Point mutations in a nanobody designed against a DUF5615 family PIN-like protein

The target was a DUF5615 family PIN-like protein from Gemmatimonadota.

Target sequence: MSPPLLFDVHVHHGACARLREAGIDAVHGGDEGLGGADDLDVLLAAAEEGRVVVTRNYQDFAPLVEELVRRGREFPGVLFLSPAIPPSDLAAHVRALSACSEAAADGNPVRNTYGWVGPA

Starting nanobody (VHH) binder, numbered sequentially along the chain: QVQLQESGGGLVQAGGSLRLSCAASGRLDSNYAAGWFRKAPGKEREFVAAIIFAGDYTYYADSVKGRFAFSRDNAKNTVYLQMNSLKPEDTAVYYCVAVKLGFFRTRTEEYYDYWGQGTQVTVSS

In silico complex, binder last:
């Protein structure tokens, strides 16, 4: 099963409810009061709840992850959504993250790092 | 299925350059990542470089950053690794790898489904 997820505010909002119906614990940063938070604050908020951050913003999040790794700081991880998943396509998000959940049989494969999710 | 064939390896003096090629038999579209791993004698296989085709995001091991450059030619279904300023410690068998994106970690060899046979690069001092 997928680890619990937190969607960065720019990721498709409507996909969270559909993922929860499919048994994937997902919340959206907009619903968690993170609409104005910087990216480190998003990572730290997600870590407080044991959630992997889901984002399209590789440029800003990847350096933060690398810094956390250098410091030996534990965090649940980050999943980058491939640009091949259209940002407005709810069903594509659900298919991709559901397929990712099936592949992650060992709990959290992105603990203390990041991974990529492509279209299913 | 994807089959990968490396070429371009050989013997080169330290400070020299080589360009590795990897031709794919199956279509590597925007749903794929490709990369290079290397195996030196007495060492475990290690990540060298990768590219996420959607968005052309590239990744490099710290040991090769600034010296190696990953590129691709979609029309030829081929990826390349330009290796500059080569050092004796770059001596290894270099493997082309690929995976269709679902979930994967770029630096972790177990996530790559397709592997070439490898090409030897030998850097003499």
């Amino acid at each position: 099963m997928s680890p619990p997820l937190l969607f960065d505010v720019h990721v498709h909002h409507g996909a969270c409810a559909r993922l929860r119906e499919a048994g994937i614990d997902a919340v959206h940063g907009g619903d968690e009061g993170l609409g104005g938070a910087d990216d480190l604050d998003v990572l730290l908020a997600a870590a407080e709840e044991g959630r992997v951050v889901v984002t399209r913003n590789y440029q800003d999040f990847a350096p933060l992850v690398e810094e956390l790794v250098r410091r030996g700081r534990e965090f649940p991880g980050v999943l980058f959504l491939s640009p091949a998943i259209p940002p407005s396509d709810l069903a594509a998000h659900v298919r991709a993250l559901s397929a990712c959940s099936e592949a992650a049989a060992d709990g959290n494969p992105v603990r203390n790092t990041y991974g990529w999710v492509g279209p299913a | 299925q994807v089959q990968l064939q490396e070429s371009g390896g050989g013997l080169v003096q330290a400070g020299g350059s080589l360009r590795l090629s990897c031709a794919a038999s199956g279509r590597l579209d925007s749903n794929y990542a490709a990369g290079w791993f290397r195996k030196a004698p007495g060492k475990e296989r290690e990540f060298v470089a990768a590219i996420i085709f959607a968005g052309d995001y590239t990744y490099y091991a710290d040991s090769v950053k600034g010296r190696f450059a990953f590129s691709r030619d979609n029309a030829k279904n081929t990826v390349y690794l330009q290796m500059n300023s080569l050092k004796p410690e770059d001596t290894a068998v270099y493997y082309c790898v690929a995976v269709k994106l679902g979930f994967f970690r770029t630096r972790t060899e177990e996530y790559y489904d397709y592997w070439g046979q490898g090409t030897q690069v030998t850097v003499s001092s």

Every structure and effect reported here rested on computational prediction rather than measurement.

The first mutant carried G55A in CDR2 of the binder, where the glycine only grazed target P83. Introducing G55A was predicted to raise binding greatly over the starting design. The alanine packed against target Y58, P83 and W116 and made a backbone hydrogen bond to Y58. Binder Y57 exchanged target P83 and W116 for Q59, binder Y59 lost target Y58, and binder R107 gained a salt bridge with target E66. The methyl group probably filled a small nonpolar gap and may also have steadied the loop. This mutant became the working design.

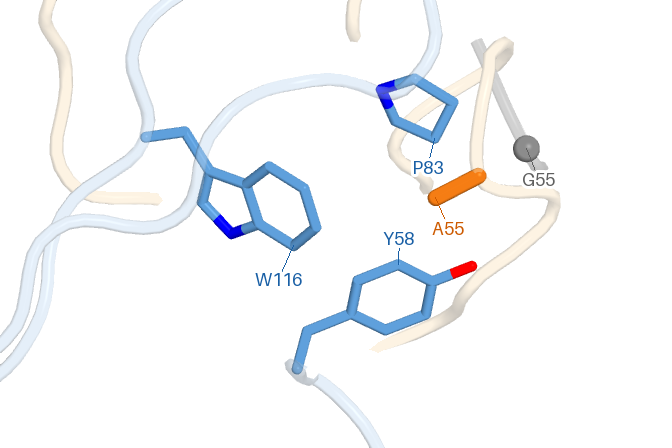
G55A with target Y58, P83 and W116, showing the old side chain in gray, the new one in orange and target residues in blue. Dashes in these pictures mark polar contacts in a single prediction; only those that persist from model to model count as bonds in the text.

G102V replaced a binder CDR3 glycine whose backbone was hydrogen bonded to that of target G118. Per the model, binding moved neither up nor down appreciably relative to the working design. Valine kept the hydrogen bond, and neighboring binder L101 gained contacts with target W116 and V117. The position appeared to act through its main chain, which either residue could supply. The mutation was not kept.

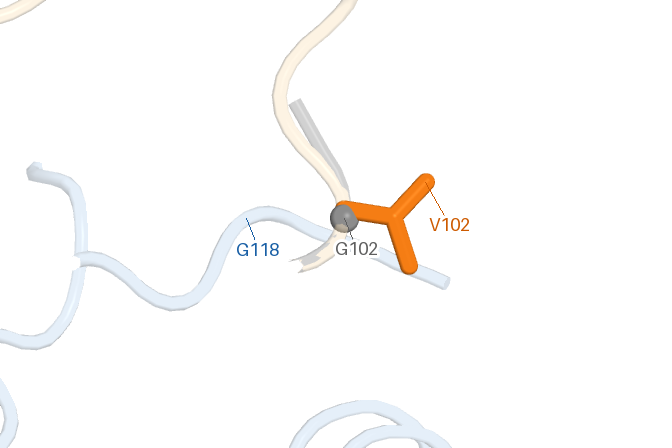
G102V with target G118.

S30D placed a negative charge in binder CDR1, where the serine made only glancing contact with target A84. The computed outcome was a complex about as stable as that of the working design. Aspartate brushed A84 just as lightly, suggesting that the position was too peripheral for the charge to matter. Serine was retained.

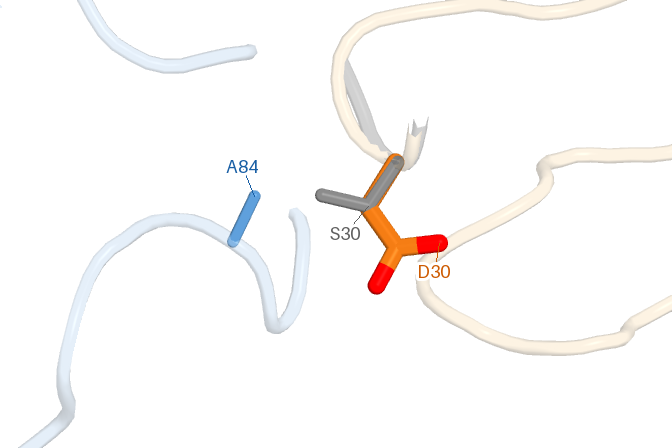
S30D with target A84.

R107Y removed the binder CDR3 arginine that formed a salt bridge with target E66. When assessed, the mutant was predicted to perform like the working design. Tyrosine lost the salt bridge and made faint contact with target E66 and Y114. The charge pair therefore seemed dispensable, at least when a large side chain with a polar tip took its place. Arginine stayed.

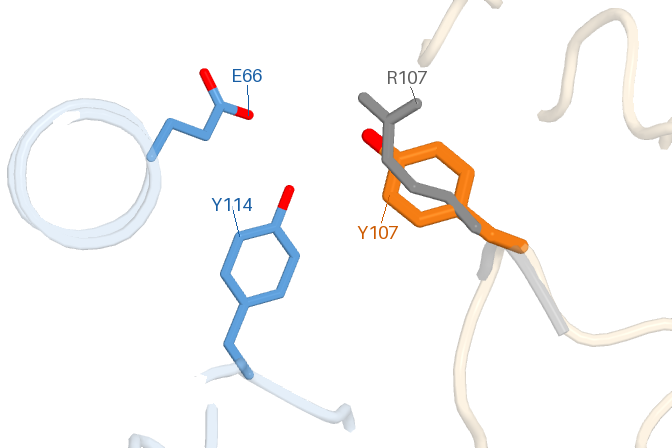
R107Y with target E66 and Y114.

I52K altered a binder CDR2 isoleucine that rested against target W116. With the working design as the baseline, I52K sharply lowered predicted affinity. The mutant could not be placed reliably on the target, so its contacts were unknown. A plausible cause was the exchange of a compact hydrophobic partner for the tryptophan for a flexible, charged one that is costly to remove from water. The mutation was discarded.

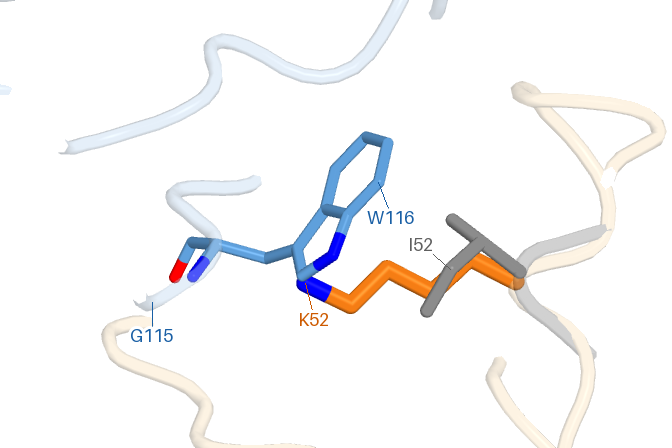
I52K laid onto the pose of the earlier design, with target G115 and W116.

I52F put an aromatic ring in place of the same binder isoleucine beside target W116. Introducing it was predicted to lower binding greatly, and again no trustworthy arrangement of the complex emerged. Hydrophobicity alone was apparently insufficient. Both lysine and phenylalanine reach farther than isoleucine, so limited room beside W116 could account for both results. The working design kept I52.

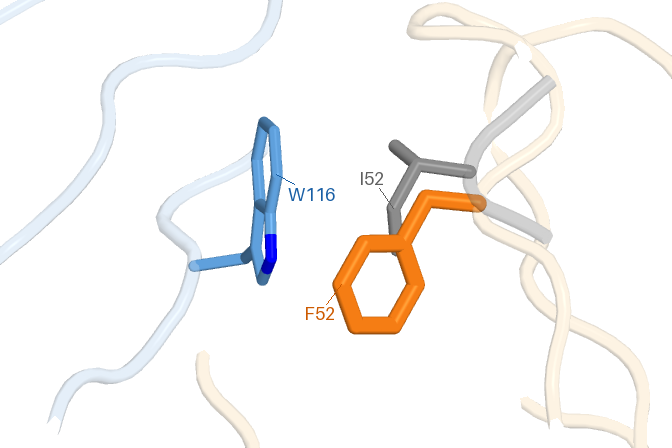
I52F with target W116.

F103L shortened a binder CDR3 residue whose ring lay on a nonpolar patch formed by target L79, C100, P109 and V110. In the model, binding stayed about level with the working design. Leucine held on to target C100 and P109 and added A103, while giving up L79 and V110. A sizable aliphatic side chain seemed able to cover enough of the patch to substitute for the ring. Phenylalanine remained in place.

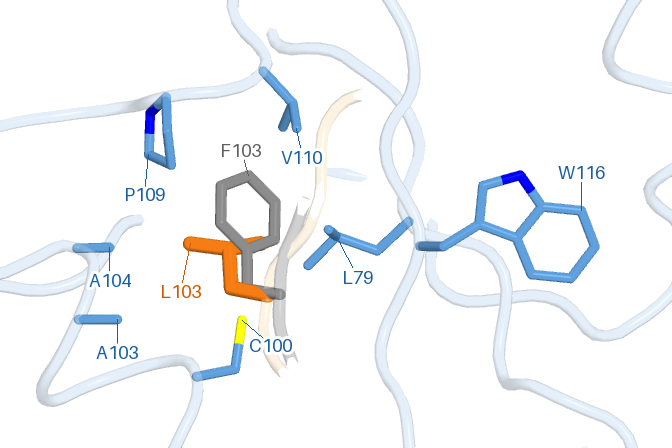
F103L with target L79, C100, A103, A104, P109, V110 and W116.

F104I changed the adjacent binder residue, which both leaned on target W116 and shared a main-chain hydrogen bond with it. The predicted outcome was a more stable complex than that of the working design. Isoleucine preserved the hydrogen bond but lost the packing, while binder Y57 gained target A62 and binder F103 gained target G115. Because β-branched residues favor an extended backbone, isoleucine may have supported pairing with the target strand that carries W116. The working design became G55A+F104I.

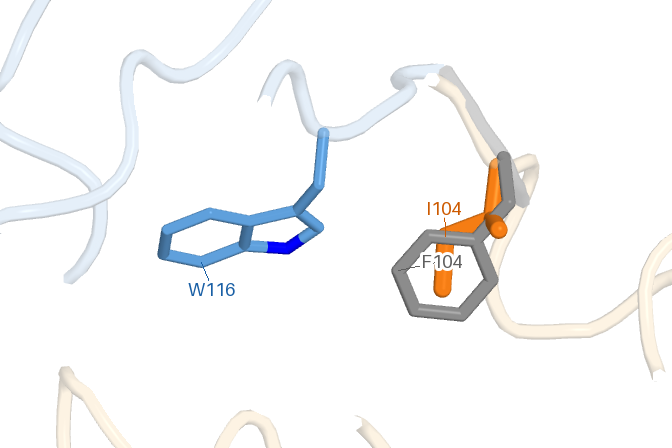
F104I with target W116.

N31D converted a binder CDR1 asparagine, in marginal contact with target A84 and P119, to its acidic counterpart. On assessment, the mutant was expected to bind about as well as the working design. Aspartate settled against target P119, but proline offers no complementary charge, which may explain why the closer contact brought no benefit. The mutation was not adopted.

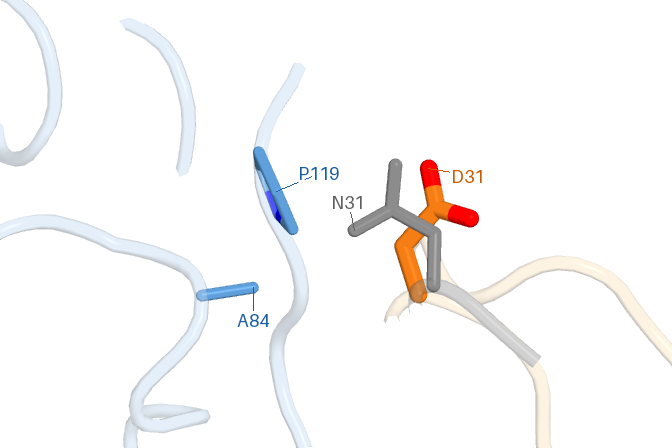
N31D with target A84 and P119.

R107L exchanged the binder arginine paired with target E66 for a purely nonpolar residue. Against the working design, it lowered predicted affinity. Leucine made no persistent contact with the target. Tyrosine, tolerated in the earlier background, had also lacked the salt bridge but still reached target E66 and Y114, so reach or polarity may have counted for more than charge itself. R107 was retained.

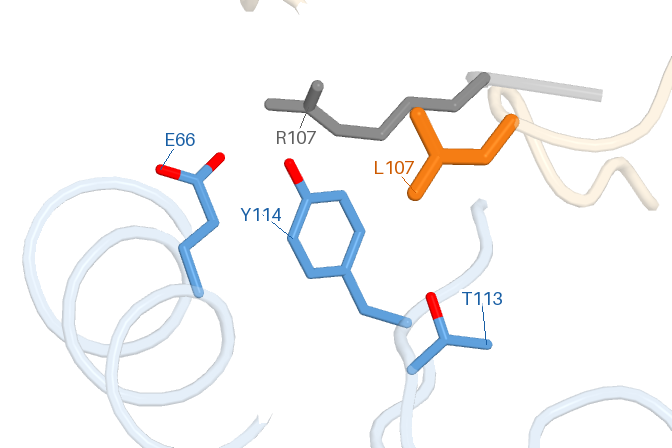
R107L with target E66, T113 and Y114.

T106E lengthened and charged a binder CDR3 threonine that lightly touched target Y114 and W116. Introducing T106E was predicted to leave binding far below that of the working design. Glutamate packed against target Y114 and hydrogen bonded to it, while binder Y57 lost target A62. The cost of partly burying a carboxylate beside aromatic rings probably outweighed the new bond. The mutation was dropped.

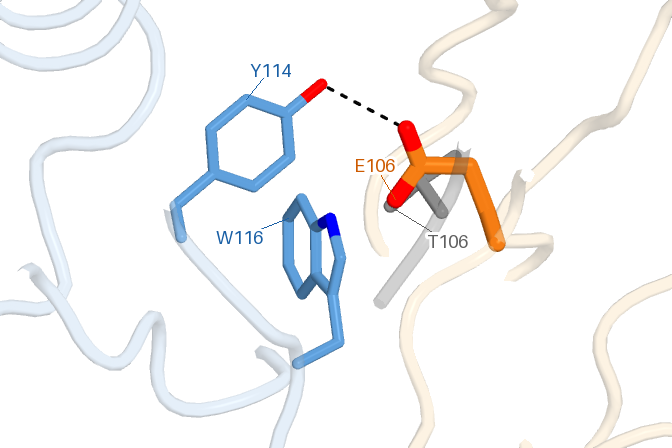
T106E with target Y114 and W116.

A54I enlarged a binder CDR2 alanine that sat against target P83. Per the model, binding moved steeply downward relative to the working design. Isoleucine contacted both P83 and A84 of the target, so the contacts did not explain the loss. One possibility was that a bulky branched side chain fitted poorly so near this target loop. Alanine was kept.

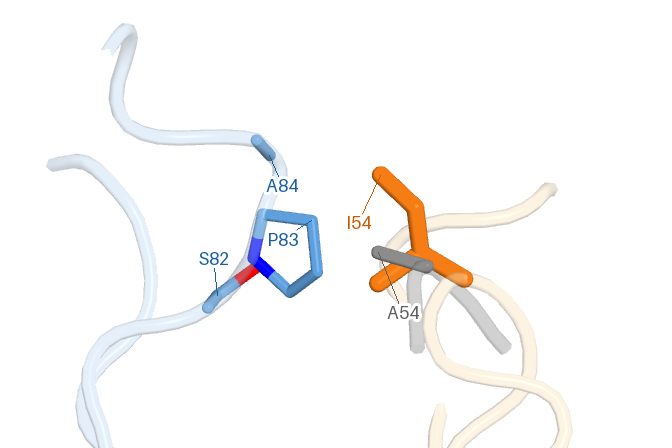
A54I with target S82, P83 and A84.

F103V trimmed the binder phenylalanine that now spanned target L79, C100, P109, V110 and G115. The computed outcome was a much less stable complex than that of the working design. Of those partners, valine retained only C100. Unlike leucine, it was probably too short to cover the nonpolar patch. The working design was unchanged.

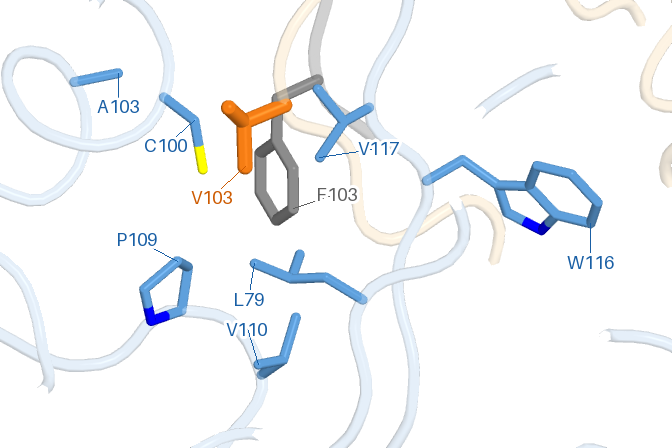
F103V with target L79, C100, A103, P109, V110, W116 and V117.

Y57G removed the side chain of a binder CDR2 tyrosine that lay against target Y58, Q59 and A62. When assessed, the mutant was predicted to underperform the working design by a wide margin. Glycine had no lasting contact with the target. Loss of the ring's broad packing surface was the likely cause, perhaps compounded by a more flexible loop. Tyrosine was retained.

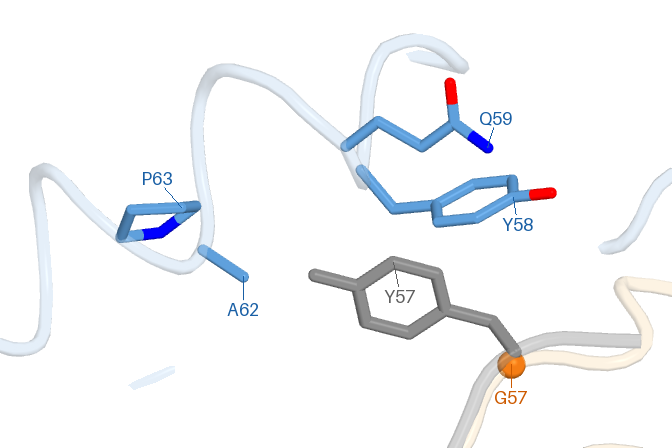
Y57G with target Y58, Q59, A62 and P63.

F103Y added a hydroxyl to the binder ring that contacted target L79, C100, P109, V110 and G115. With the working design as the baseline, it greatly lowered predicted affinity. Tyrosine kept most of these contacts, trading target G115 for A103, so lost coverage was an unlikely explanation. More probably, the hydroxyl was poorly accommodated in a nonpolar site that had accepted phenylalanine and leucine. The mutation was not carried forward.

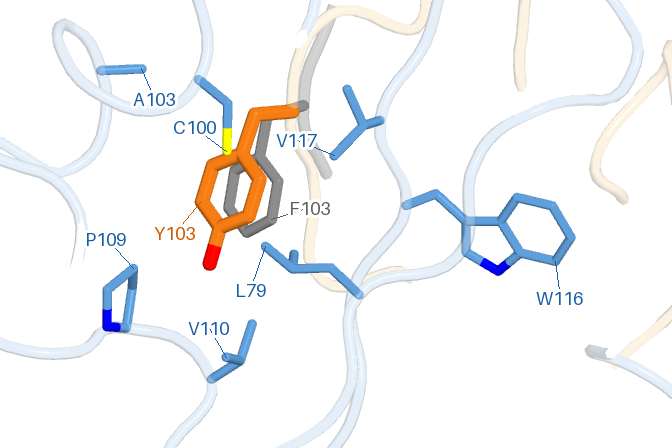
F103Y with target L79, C100, A103, P109, V110, W116 and V117.

T106V swapped a hydroxyl for a methyl on the binder threonine that skimmed target Y114 and W116. Introducing T106V was predicted to raise binding far above that of the working design. Valine still touched those residues only lightly, although binder N31 gained target P119 and binder Y59 gained target E66. Its own contacts did not account for so large an effect. Taken with T106E, the result suggested that a small nonpolar group suited the edge of these aromatic rings better than a polar or charged one. The working design became G55A+F104I+T106V.

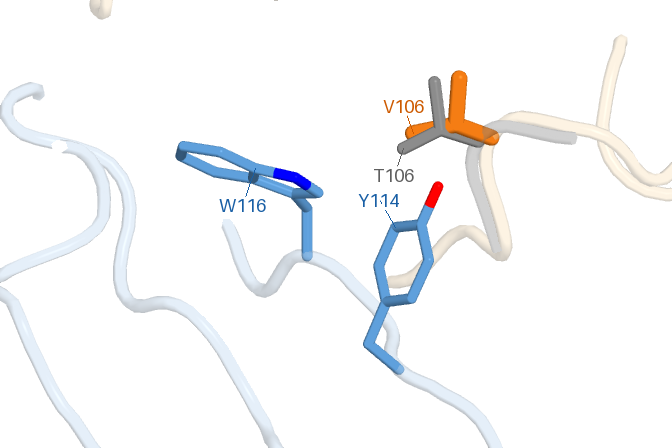
T106V with target Y114 and W116.

Y59W enlarged a binder CDR2 tyrosine that packed against target E66, Y114 and W116 and hydrogen bonded to W116. Modelled binding moved far downward relative to the working design. Tryptophan added target A62 and F80 but lost the hydrogen bond, and binder D62 came near the similarly charged target E66. Binder V106 gained target W116, whereas binder N31 and A54 lost target P119 and A84, respectively. The missing bond and a shifted fit probably cost more than the larger ring supplied. The mutation was discarded.

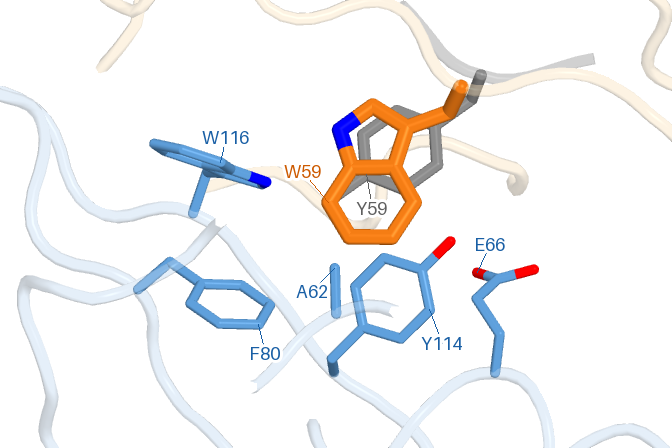
Y59W with target A62, E66, F80, Y114 and W116.

L101S replaced a binder CDR3 leucine that rested on target G118. The predicted outcome was a strongly destabilized complex compared with the working design. Serine only grazed target G118 and P119, and binder N31, A54 and Y59 lost their respective contacts with target P119, A84 and E66. Leucine probably covered the backbone exposed at the target glycine and helped to seat the other loops. It was retained.

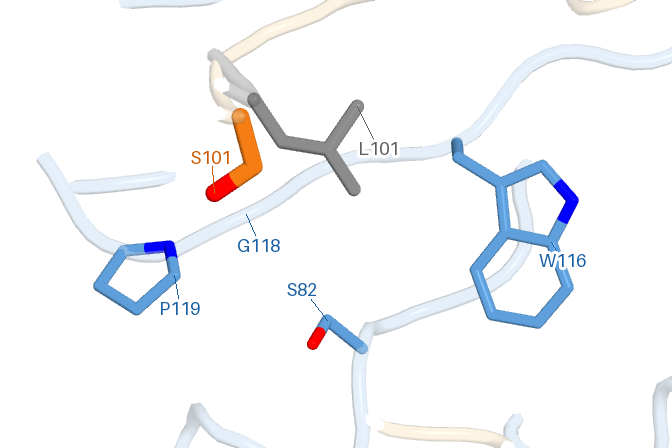
L101S with target S82, W116, G118 and P119.

The best design overall was G55A+F104I+T106V, which had a confidently modelled interface and was predicted to bind far better than the starting nanobody.

Final sequence: QVQLQESGGGLVQAGGSLRLSCAASGRLDSNYAAGWFRKAPGKEREFVAAIIFAADYTYYADSVKGRFAFSRDNAKNTVYLQMNSLKPEDTAVYYCVAVKLGFIRVRTEEYYDYWGQGTQVTVSS

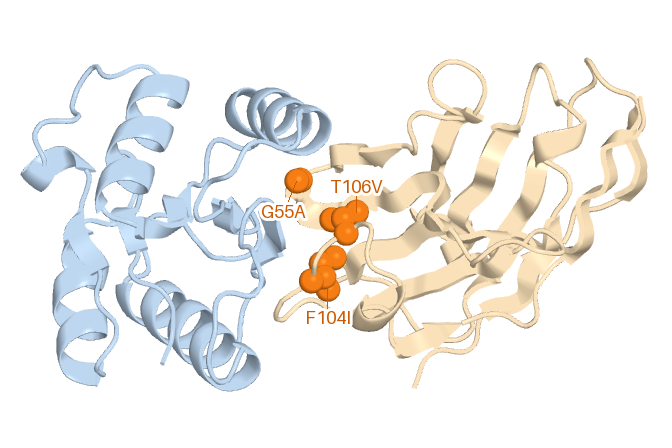
The whole final complex, with the target in pale blue, the binder in pale orange and the side chains changed by G55A+F104I+T106V as orange spheres.

Taken together, the predictions favored a binder that fitted CDR2 and CDR3 closely around target W116. In CDR2 of the binder, they favored a compact hydrophobic I52 against that tryptophan, alanines at 54 and 55 beside target P83, the Y57 ring on target Y58 and A62, and a Y59 that hydrogen bonded to target W116. In CDR3, they favored main-chain pairing of positions 102 and 104 with target G118 and W116, with isoleucine preferred to phenylalanine at 104. Around this pairing, the binder did best with leucine at 101, phenylalanine or leucine at 103 on the patch around target C100 and P109, valine at 106, and arginine or tyrosine at 107 within reach of target E66. Aspartate at binder position 30 or 31 made little difference.

The predictions disfavored extra bulk at binder positions 52, 54 and 59, lysine at 52, glutamate at 106, a hydroxyl at 103, leucine at 107, and much smaller side chains at 57, 101 and 103. Additional contacts alone were a poor guide, and the largest predicted gains came from small nonpolar changes near target W116.